The starting design was a 91-residue helical minibinder, modelled against an SseB protein N-terminal domain-containing protein from a marine sediment metagenome.

Target sequence: MFSDAPELSKEDKINILSGFLPDPKHLLTITPATGFYAKFKDKQEKEVYIPLVAWAFLKNGDMYPLLYKHDNRSHFIAFAIDGFMAIVHVDDLPDEEEEEEYKTK

Starting design: SRRQRLLEELLRELVERMAKRQPEVFEKLGLRPLGETVIRLAVAGESIEAIEAEFDRLFAELNPNASLSDRMFARYFFDQAEDVIEVVRAQ

In silico complex, binder last:
Amino acid sequence: MFSDAPELSKEDKINILSGFLPDPKHLLTITPATGFYAKFKDKQEKEVYIPLVAWAFLKNGDMYPLLYKHDNRSHFIAFAIDGFMAIVHVDDLPDEEEEEEYKTK
Amino acid sequence: SRRQRLLEELLRELVERMAKRQPEVFEKLGLRPLGETVIRLAVAGESIEAIEAEFDRLFAELNPNASLSDRMFARYFFDQAEDVIEVVRAQ
């Protein structure tokens, strides 16, 4: 039961809104997210897919998708990425041949 | 009242901030009208439980085919709104 979970502090809540995990004492478990990607749209309206590294499950029942920065070794909550659209499975990724086909009839 | 105006102001700031940062999912899920509902009920003094129940009901009505990630994102939004409400009401 999650009713006995320690309460998130104000600092923890600010961190989560900013994309950072709370104090580790709030984490129930971290599990693999193999095959899942965060889909987002960049400032050029291009759809970008970034692989998740894990799911964070908090003792209070909340669940967050995690990615990592390519240049940094820090975890980041995917929901906080500007332009976040969805979490998708690799089976639902667009094919690499999804370029615009020019067809004349 | 002053507290009611502060509550409304802070909740609108949250809605506008998230709508600006994640516009695609925010628009897709109808989180702007859902946010307006949360604001109205919060200012009216409704309990968090009642606000959450109405949010969940309207979310499901607007998004009958919501994916898991859609539901998780909506929860992420509501949790932020809930925090604002609790903080202001504790003043």

The binder's fifth helix lay across the target, presenting L68, S69, M72, F73, Y76, D79 and Q80 to a surface that included target I16, L17, D62, M63, F79, F84 and I87. Nearby, binder R21, Q22, E24 and V25, around the turn between the first two helices, met target residues 79 to 85, with E24 also reaching target K41. Every structure and binding outcome described here was computed, and none was measured.

## Variant 1: M72Q

For the M72Q variant, we'd expect binding to be much weaker than the starting design's. Binder M72 had rested against target W55, M63 and F79, whereas the variant had no reliable binding pose. Glutamine is about as long as methionine, but its polar amide was probably a poor match for these nonpolar neighbors.

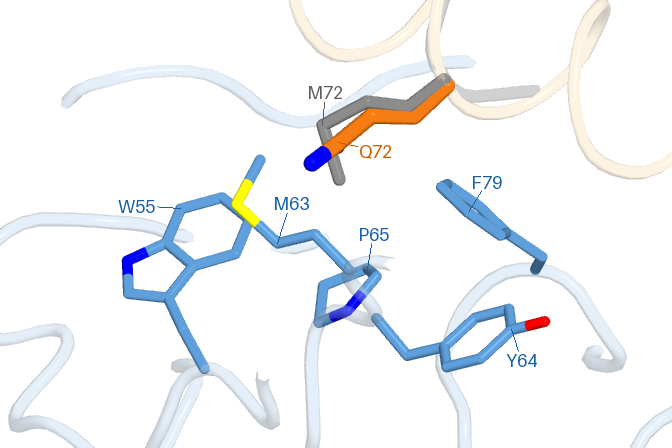
M72Q overlaid on the earlier pose near target W55, M63 and F79, with the old side chain gray, the new one orange and target residues blue. Each close-up shows one of several predicted models, with close polar atoms joined by dashes; only those that persist from model to model count as bonds in the text.

## Variant 2: Y76L

The Y76L substitution was predicted to reduce affinity sharply relative to the starting design. Binder Y76 had contacted target I16 and F79 and hydrogen-bonded to the backbone of target L17. With leucine, the binder could not be placed with confidence, perhaps because a smaller, branched side chain cannot cover the same surface as a flat ring.

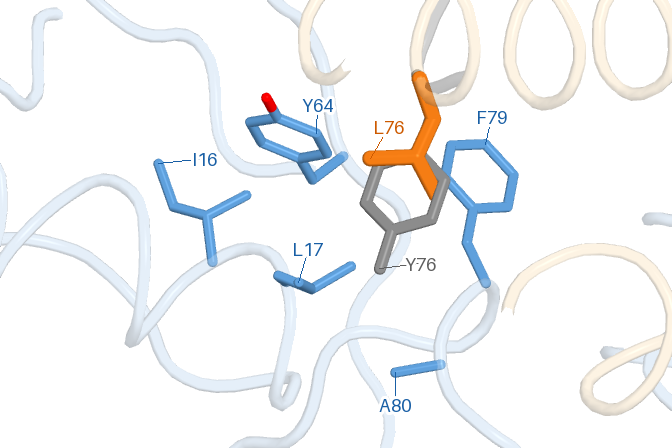
Y76L overlaid on the earlier pose near target I16, L17 and F79.

## Variant 3: R21I/S69R

The computed verdict on R21I/S69R was greatly reduced binding. At the end of the first helix, binder R21 had formed a salt bridge with target D82 and hydrogen bonds to the backbone of target A80 and G83, while binder S69 touched target I87. No dependable pose emerged. Isoleucine cannot keep the salt bridge, and arginine might crowd I87, so either change could have been responsible.

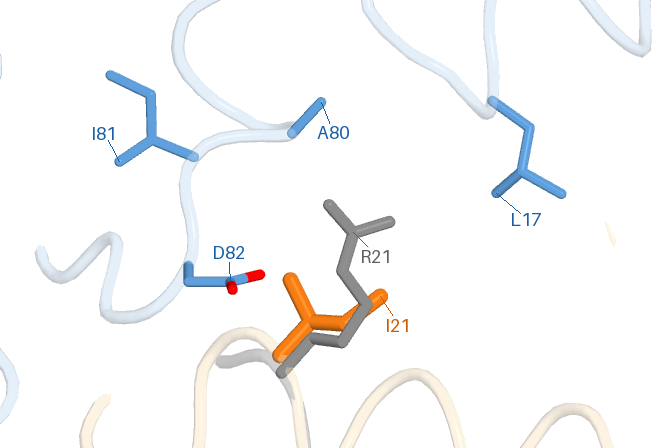
R21I overlaid on the earlier pose near target A80, I81 and D82.

## Variant 4: M72E

M72E left the design a far weaker binder in the predictions, with no convincing pose. Glutamate would bring a negative charge to methionine's place among target W55, M63 and F79, where shedding water is likely to be costly. The starting design remained the best so far.

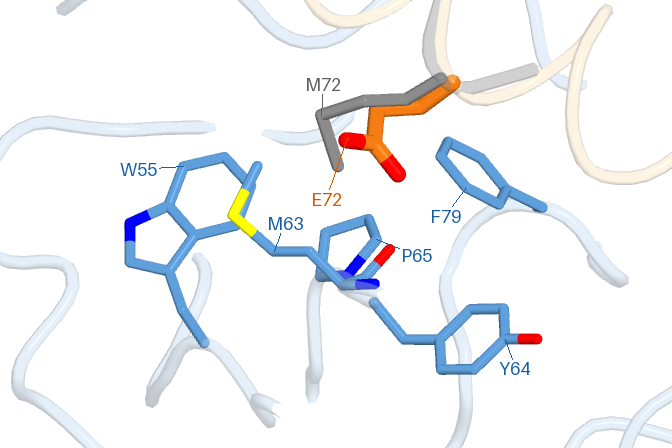
M72E overlaid on the earlier pose near target W55, M63 and F79.

## Variant 5: V25I/E86K

Variant V25I/E86K was predicted to be affinity-enhancing. In the second helix, binder I25 kept valine's contacts with target F84 and M85, and its extra carbon may have filled the space better. Binder E86 had only grazed target K13, and K86 made no lasting contact. Elsewhere, binder Q22 lost its hydrogen bond to the backbone of target I81. Neither change was tested alone, so the gain belonged to the pair, and both were carried forward.

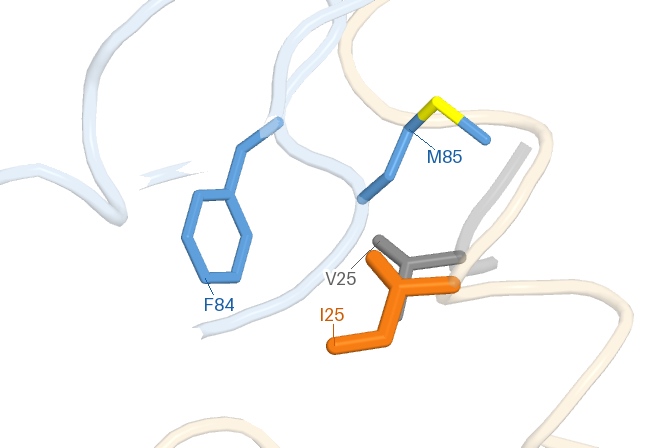
V25I beside target F84 and M85.

## Variant 6: F73A

With F73A, we'd expect much weaker binding than with the best design so far. Binder F73 had nestled against target F79 and F84 in an aromatic cluster. Trimming it to a methyl group presumably left a gap, and the modelled complex became unreliable.

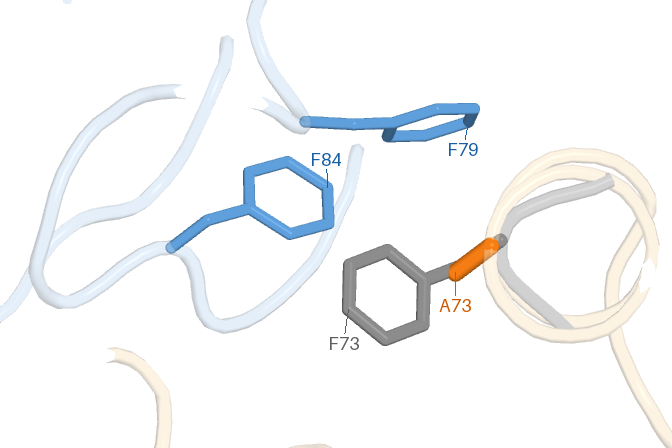
F73A overlaid on the earlier pose near target F79 and F84.

## Variant 7: M72I

The M72I substitution greatly reduced predicted affinity. In the best design so far, binder M72 lay against target M63 and F79, but isoleucine gave no trustworthy pose. Being hydrophobic was apparently not enough here: isoleucine branches close to the backbone and lacks methionine's flexible reach.

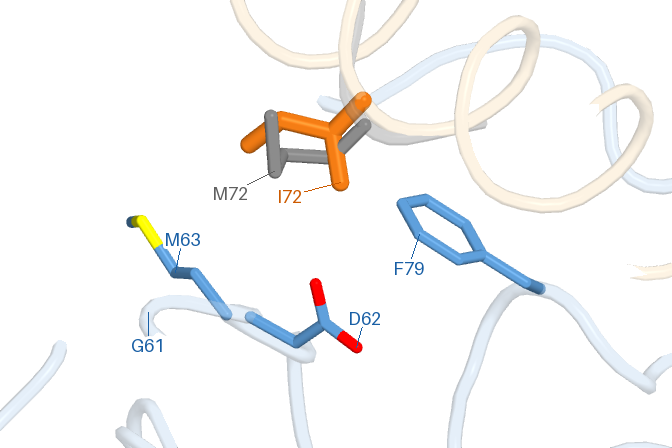
M72I near target D62, M63 and F79.

## Variant 8: F73Q

The modelled verdict on F73Q was a large loss of binding, and the pose was uncertain. Glutamine retains more bulk than alanine, but its amide probably could not replace a nonpolar ring against target F79 and F84.

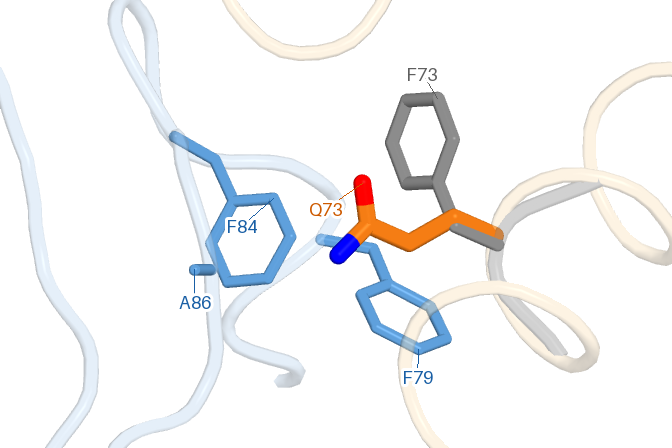
F73Q overlaid on the earlier pose near target F79, F84 and A86.

## Variant 9: M72R/F78L

M72R/F78L was expected to leave the design a much weaker binder, and no clear pose was found. Arginine put a charge where binder M72 had met target M63 and F79, a plausible cause given the other results at this position. Binder F78 had no persistent target contact, but replacing it might have disturbed the binder's own fold, so the two effects could not be separated.

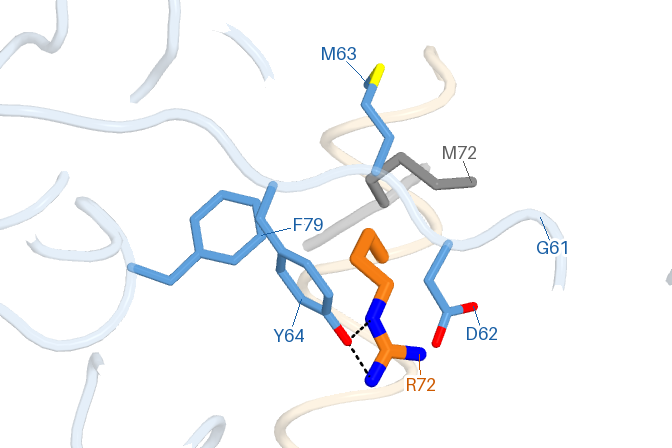
M72R near target D62, M63 and F79.

## Variant 10: Y76F

Variant Y76F came out as affinity-enhancing in the predictions. Binder Y76 had touched target I16, Y64 and F79 and hydrogen-bonded to the backbone of target L17. F76 gave up that bond and the Y64 contact, but settled against target I16, L17, F79 and A80. Together with Y76L, this suggested that the ring mattered more than the hydroxyl in this nonpolar patch. The change was kept.

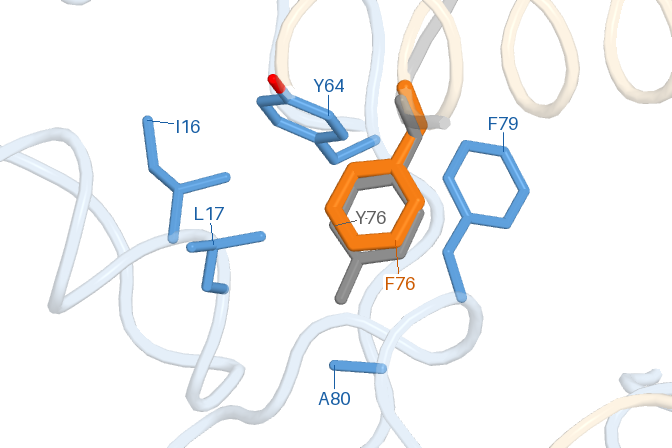
Y76F among target I16, L17, Y64, F79 and A80.

## Variant 11: F73Y

For F73Y, we'd expect binding to be on par with that of the best design so far. Tyrosine preserved the contacts with target F79 and F84, and binder Q22 regained its hydrogen bond to the backbone of target I81. The site seemed to accept either ring, and with no clear gain, F73 stayed.

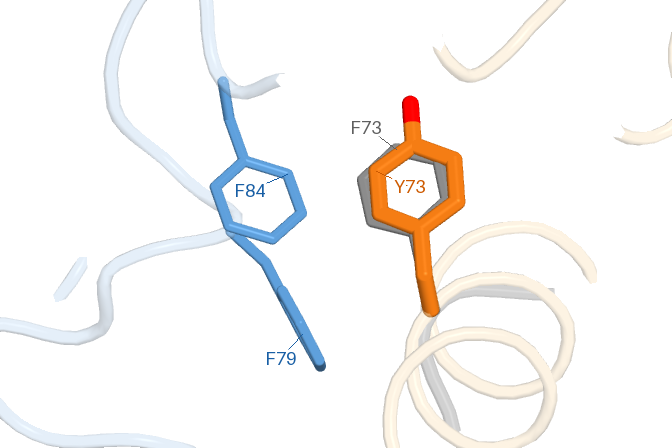
F73Y beside target F79 and F84.

## Variant 12: Q22E/D83A

The Q22E/D83A changes were predicted to lower affinity steeply, leaving no credible pose. Binder Q22 had leaned on target F84 and hydrogen-bonded to the backbone of target F79, while binder D83 formed a salt bridge with target K13. Glutamate lacks glutamine's side-chain hydrogen-bond donor, and alanine cannot pair with lysine. Either loss, or both, could explain the result.

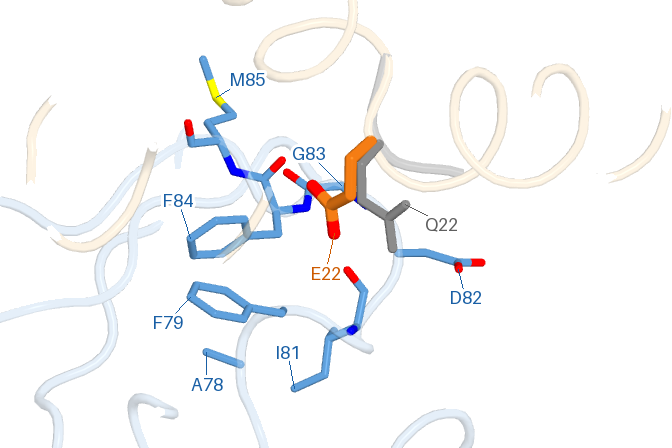
Q22E overlaid on the earlier pose near target F79, I81, D82 and F84.

## Variant 13: D79N

The computed verdict on D79N was improved binding. Binder D79 had sat close to target D62, bringing two negative charges together, whereas N79 hydrogen-bonded to that residue. A neutral amide of nearly the same shape had apparently turned repulsion into attraction. This variant became the best design so far.

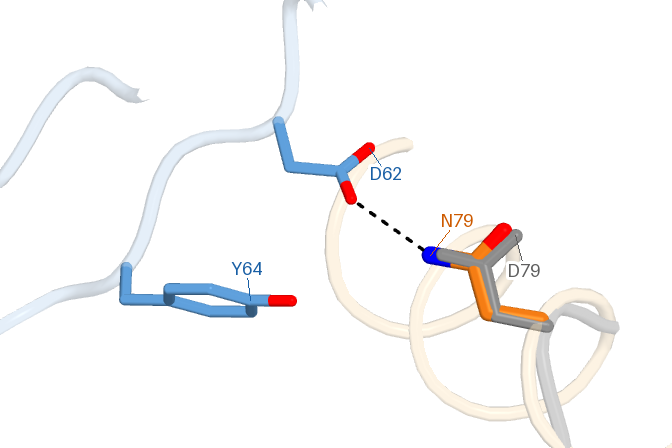
D79N beside target D62 and Y64.

## Variant 14: I25L/Q80M

I25L/Q80M left the design a far weaker binder by prediction. Binder I25 had contacted target F84 and M85, and binder Q80 had contacted target L17, but the variant had no well-defined pose. Both replacements look reasonable for nonpolar neighbors, so the contacts did not explain the drop or show which change caused it.

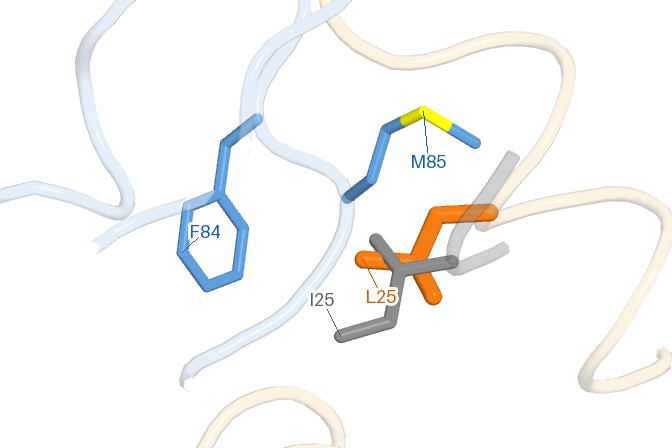
I25L beside target F84 and M85.

## Variant 15: F76T/D83P

Variant F76T/D83P was predicted to be strongly affinity-lowering and could not be positioned reliably. Threonine removed the ring that had covered target I16, L17, F79 and A80. Proline removed the salt bridge to target K13 and may also have kinked the binder's fifth helix. Each was a plausible cause.

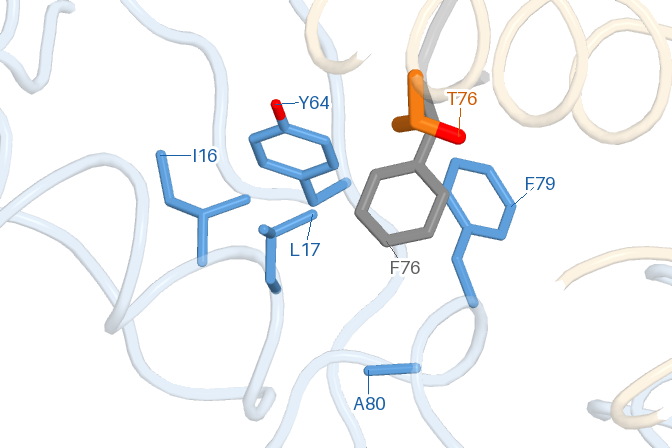
F76T overlaid on the earlier pose near target I16, L17, F79 and A80.

## Variant 16: I25K

For I25K, we'd expect binding to fall far below that of the best design so far. Binder I25 had fitted against target F84 and M85, and with lysine the pose was in doubt. A long, charged side chain probably suited this patch less well than a compact hydrophobic one.

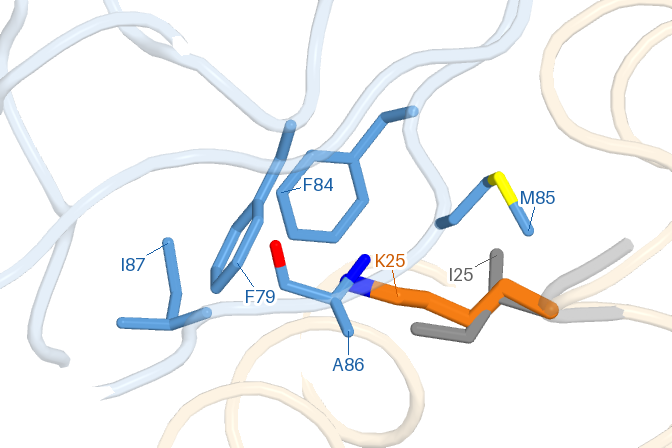
I25K overlaid on the earlier pose near target F84, M85 and A86.

## Variant 17: L68F/R75Y

The L68F/R75Y changes reduced predicted affinity. Binder F68 still touched target M63, as leucine had, and gained no new partner. Binder R75 had brushed target D62, while Y75 made no consistent contact. Extra bulk at position 68 or the loss of a positive charge near D62 might have contributed, but the contacts did not settle it.

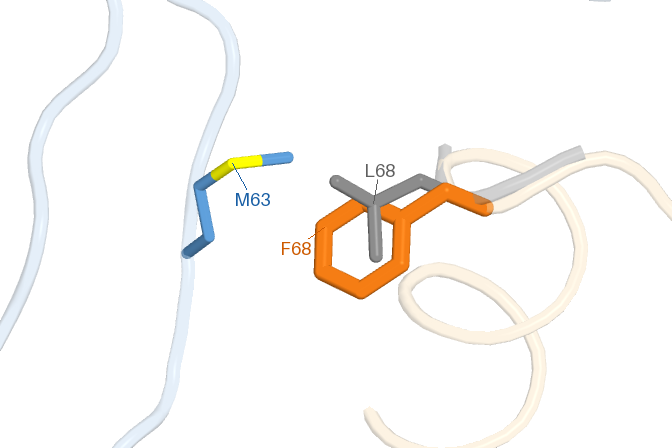
L68F beside target M63.

## Variant 18: K28F/F73V

The modelled verdict on K28F/F73V was much weaker binding, with no convincing pose. Binder K28 had only skimmed target M85 and A86, whereas binder F73 had packed against target F79 and F84. Losing that ring was the likelier cause, given F73A and F73Q, although an effect of K28F could not be excluded.

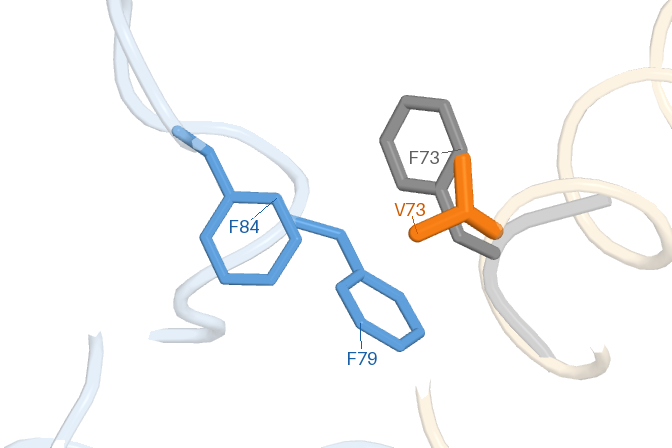
F73V overlaid on the earlier pose near target F79 and F84.

## The final design

The best design overall was variant 13, carrying V25I/Y76F/D79N/E86K. It had a confidently modelled interface and was predicted to bind far better than the starting design.

Final design: SRRQRLLEELLRELVERMAKRQPEIFEKLGLRPLGETVIRLAVAGESIEAIEAEFDRLFAELNPNASLSDRMFARFFFNQAEDVIKVVRAQ

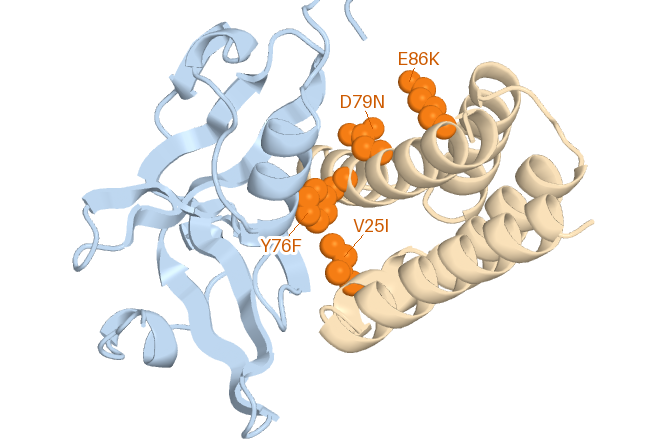
The final complex, with the target pale blue, the binder pale orange and side chains that differ from the start shown as orange spheres.

## What this target wants

The predictions favored a hydrophobic core around target F79, supplied by binder positions 72, 73 and 76. They preferred flexible methionine at 72, phenylalanine or tyrosine at 73, and phenylalanine at 76. Position 25 suited a compact hydrophobic residue against target F84 and M85, with isoleucine favored in combination with E86K.

At the edge, the predictions favored asparagine over aspartate at binder position 79, facing target D62. The final model also retained binder R21 and Q22 against the target's backbone, and salt bridges from binder R21, E24 and D83 to target D82, K41 and K13, respectively, although none of these residues was changed alone.

The predictions argued against polar, charged or beta-branched residues at binder position 72, losing the ring at 73 or 76, lysine at 25, and a negative charge next to target D62.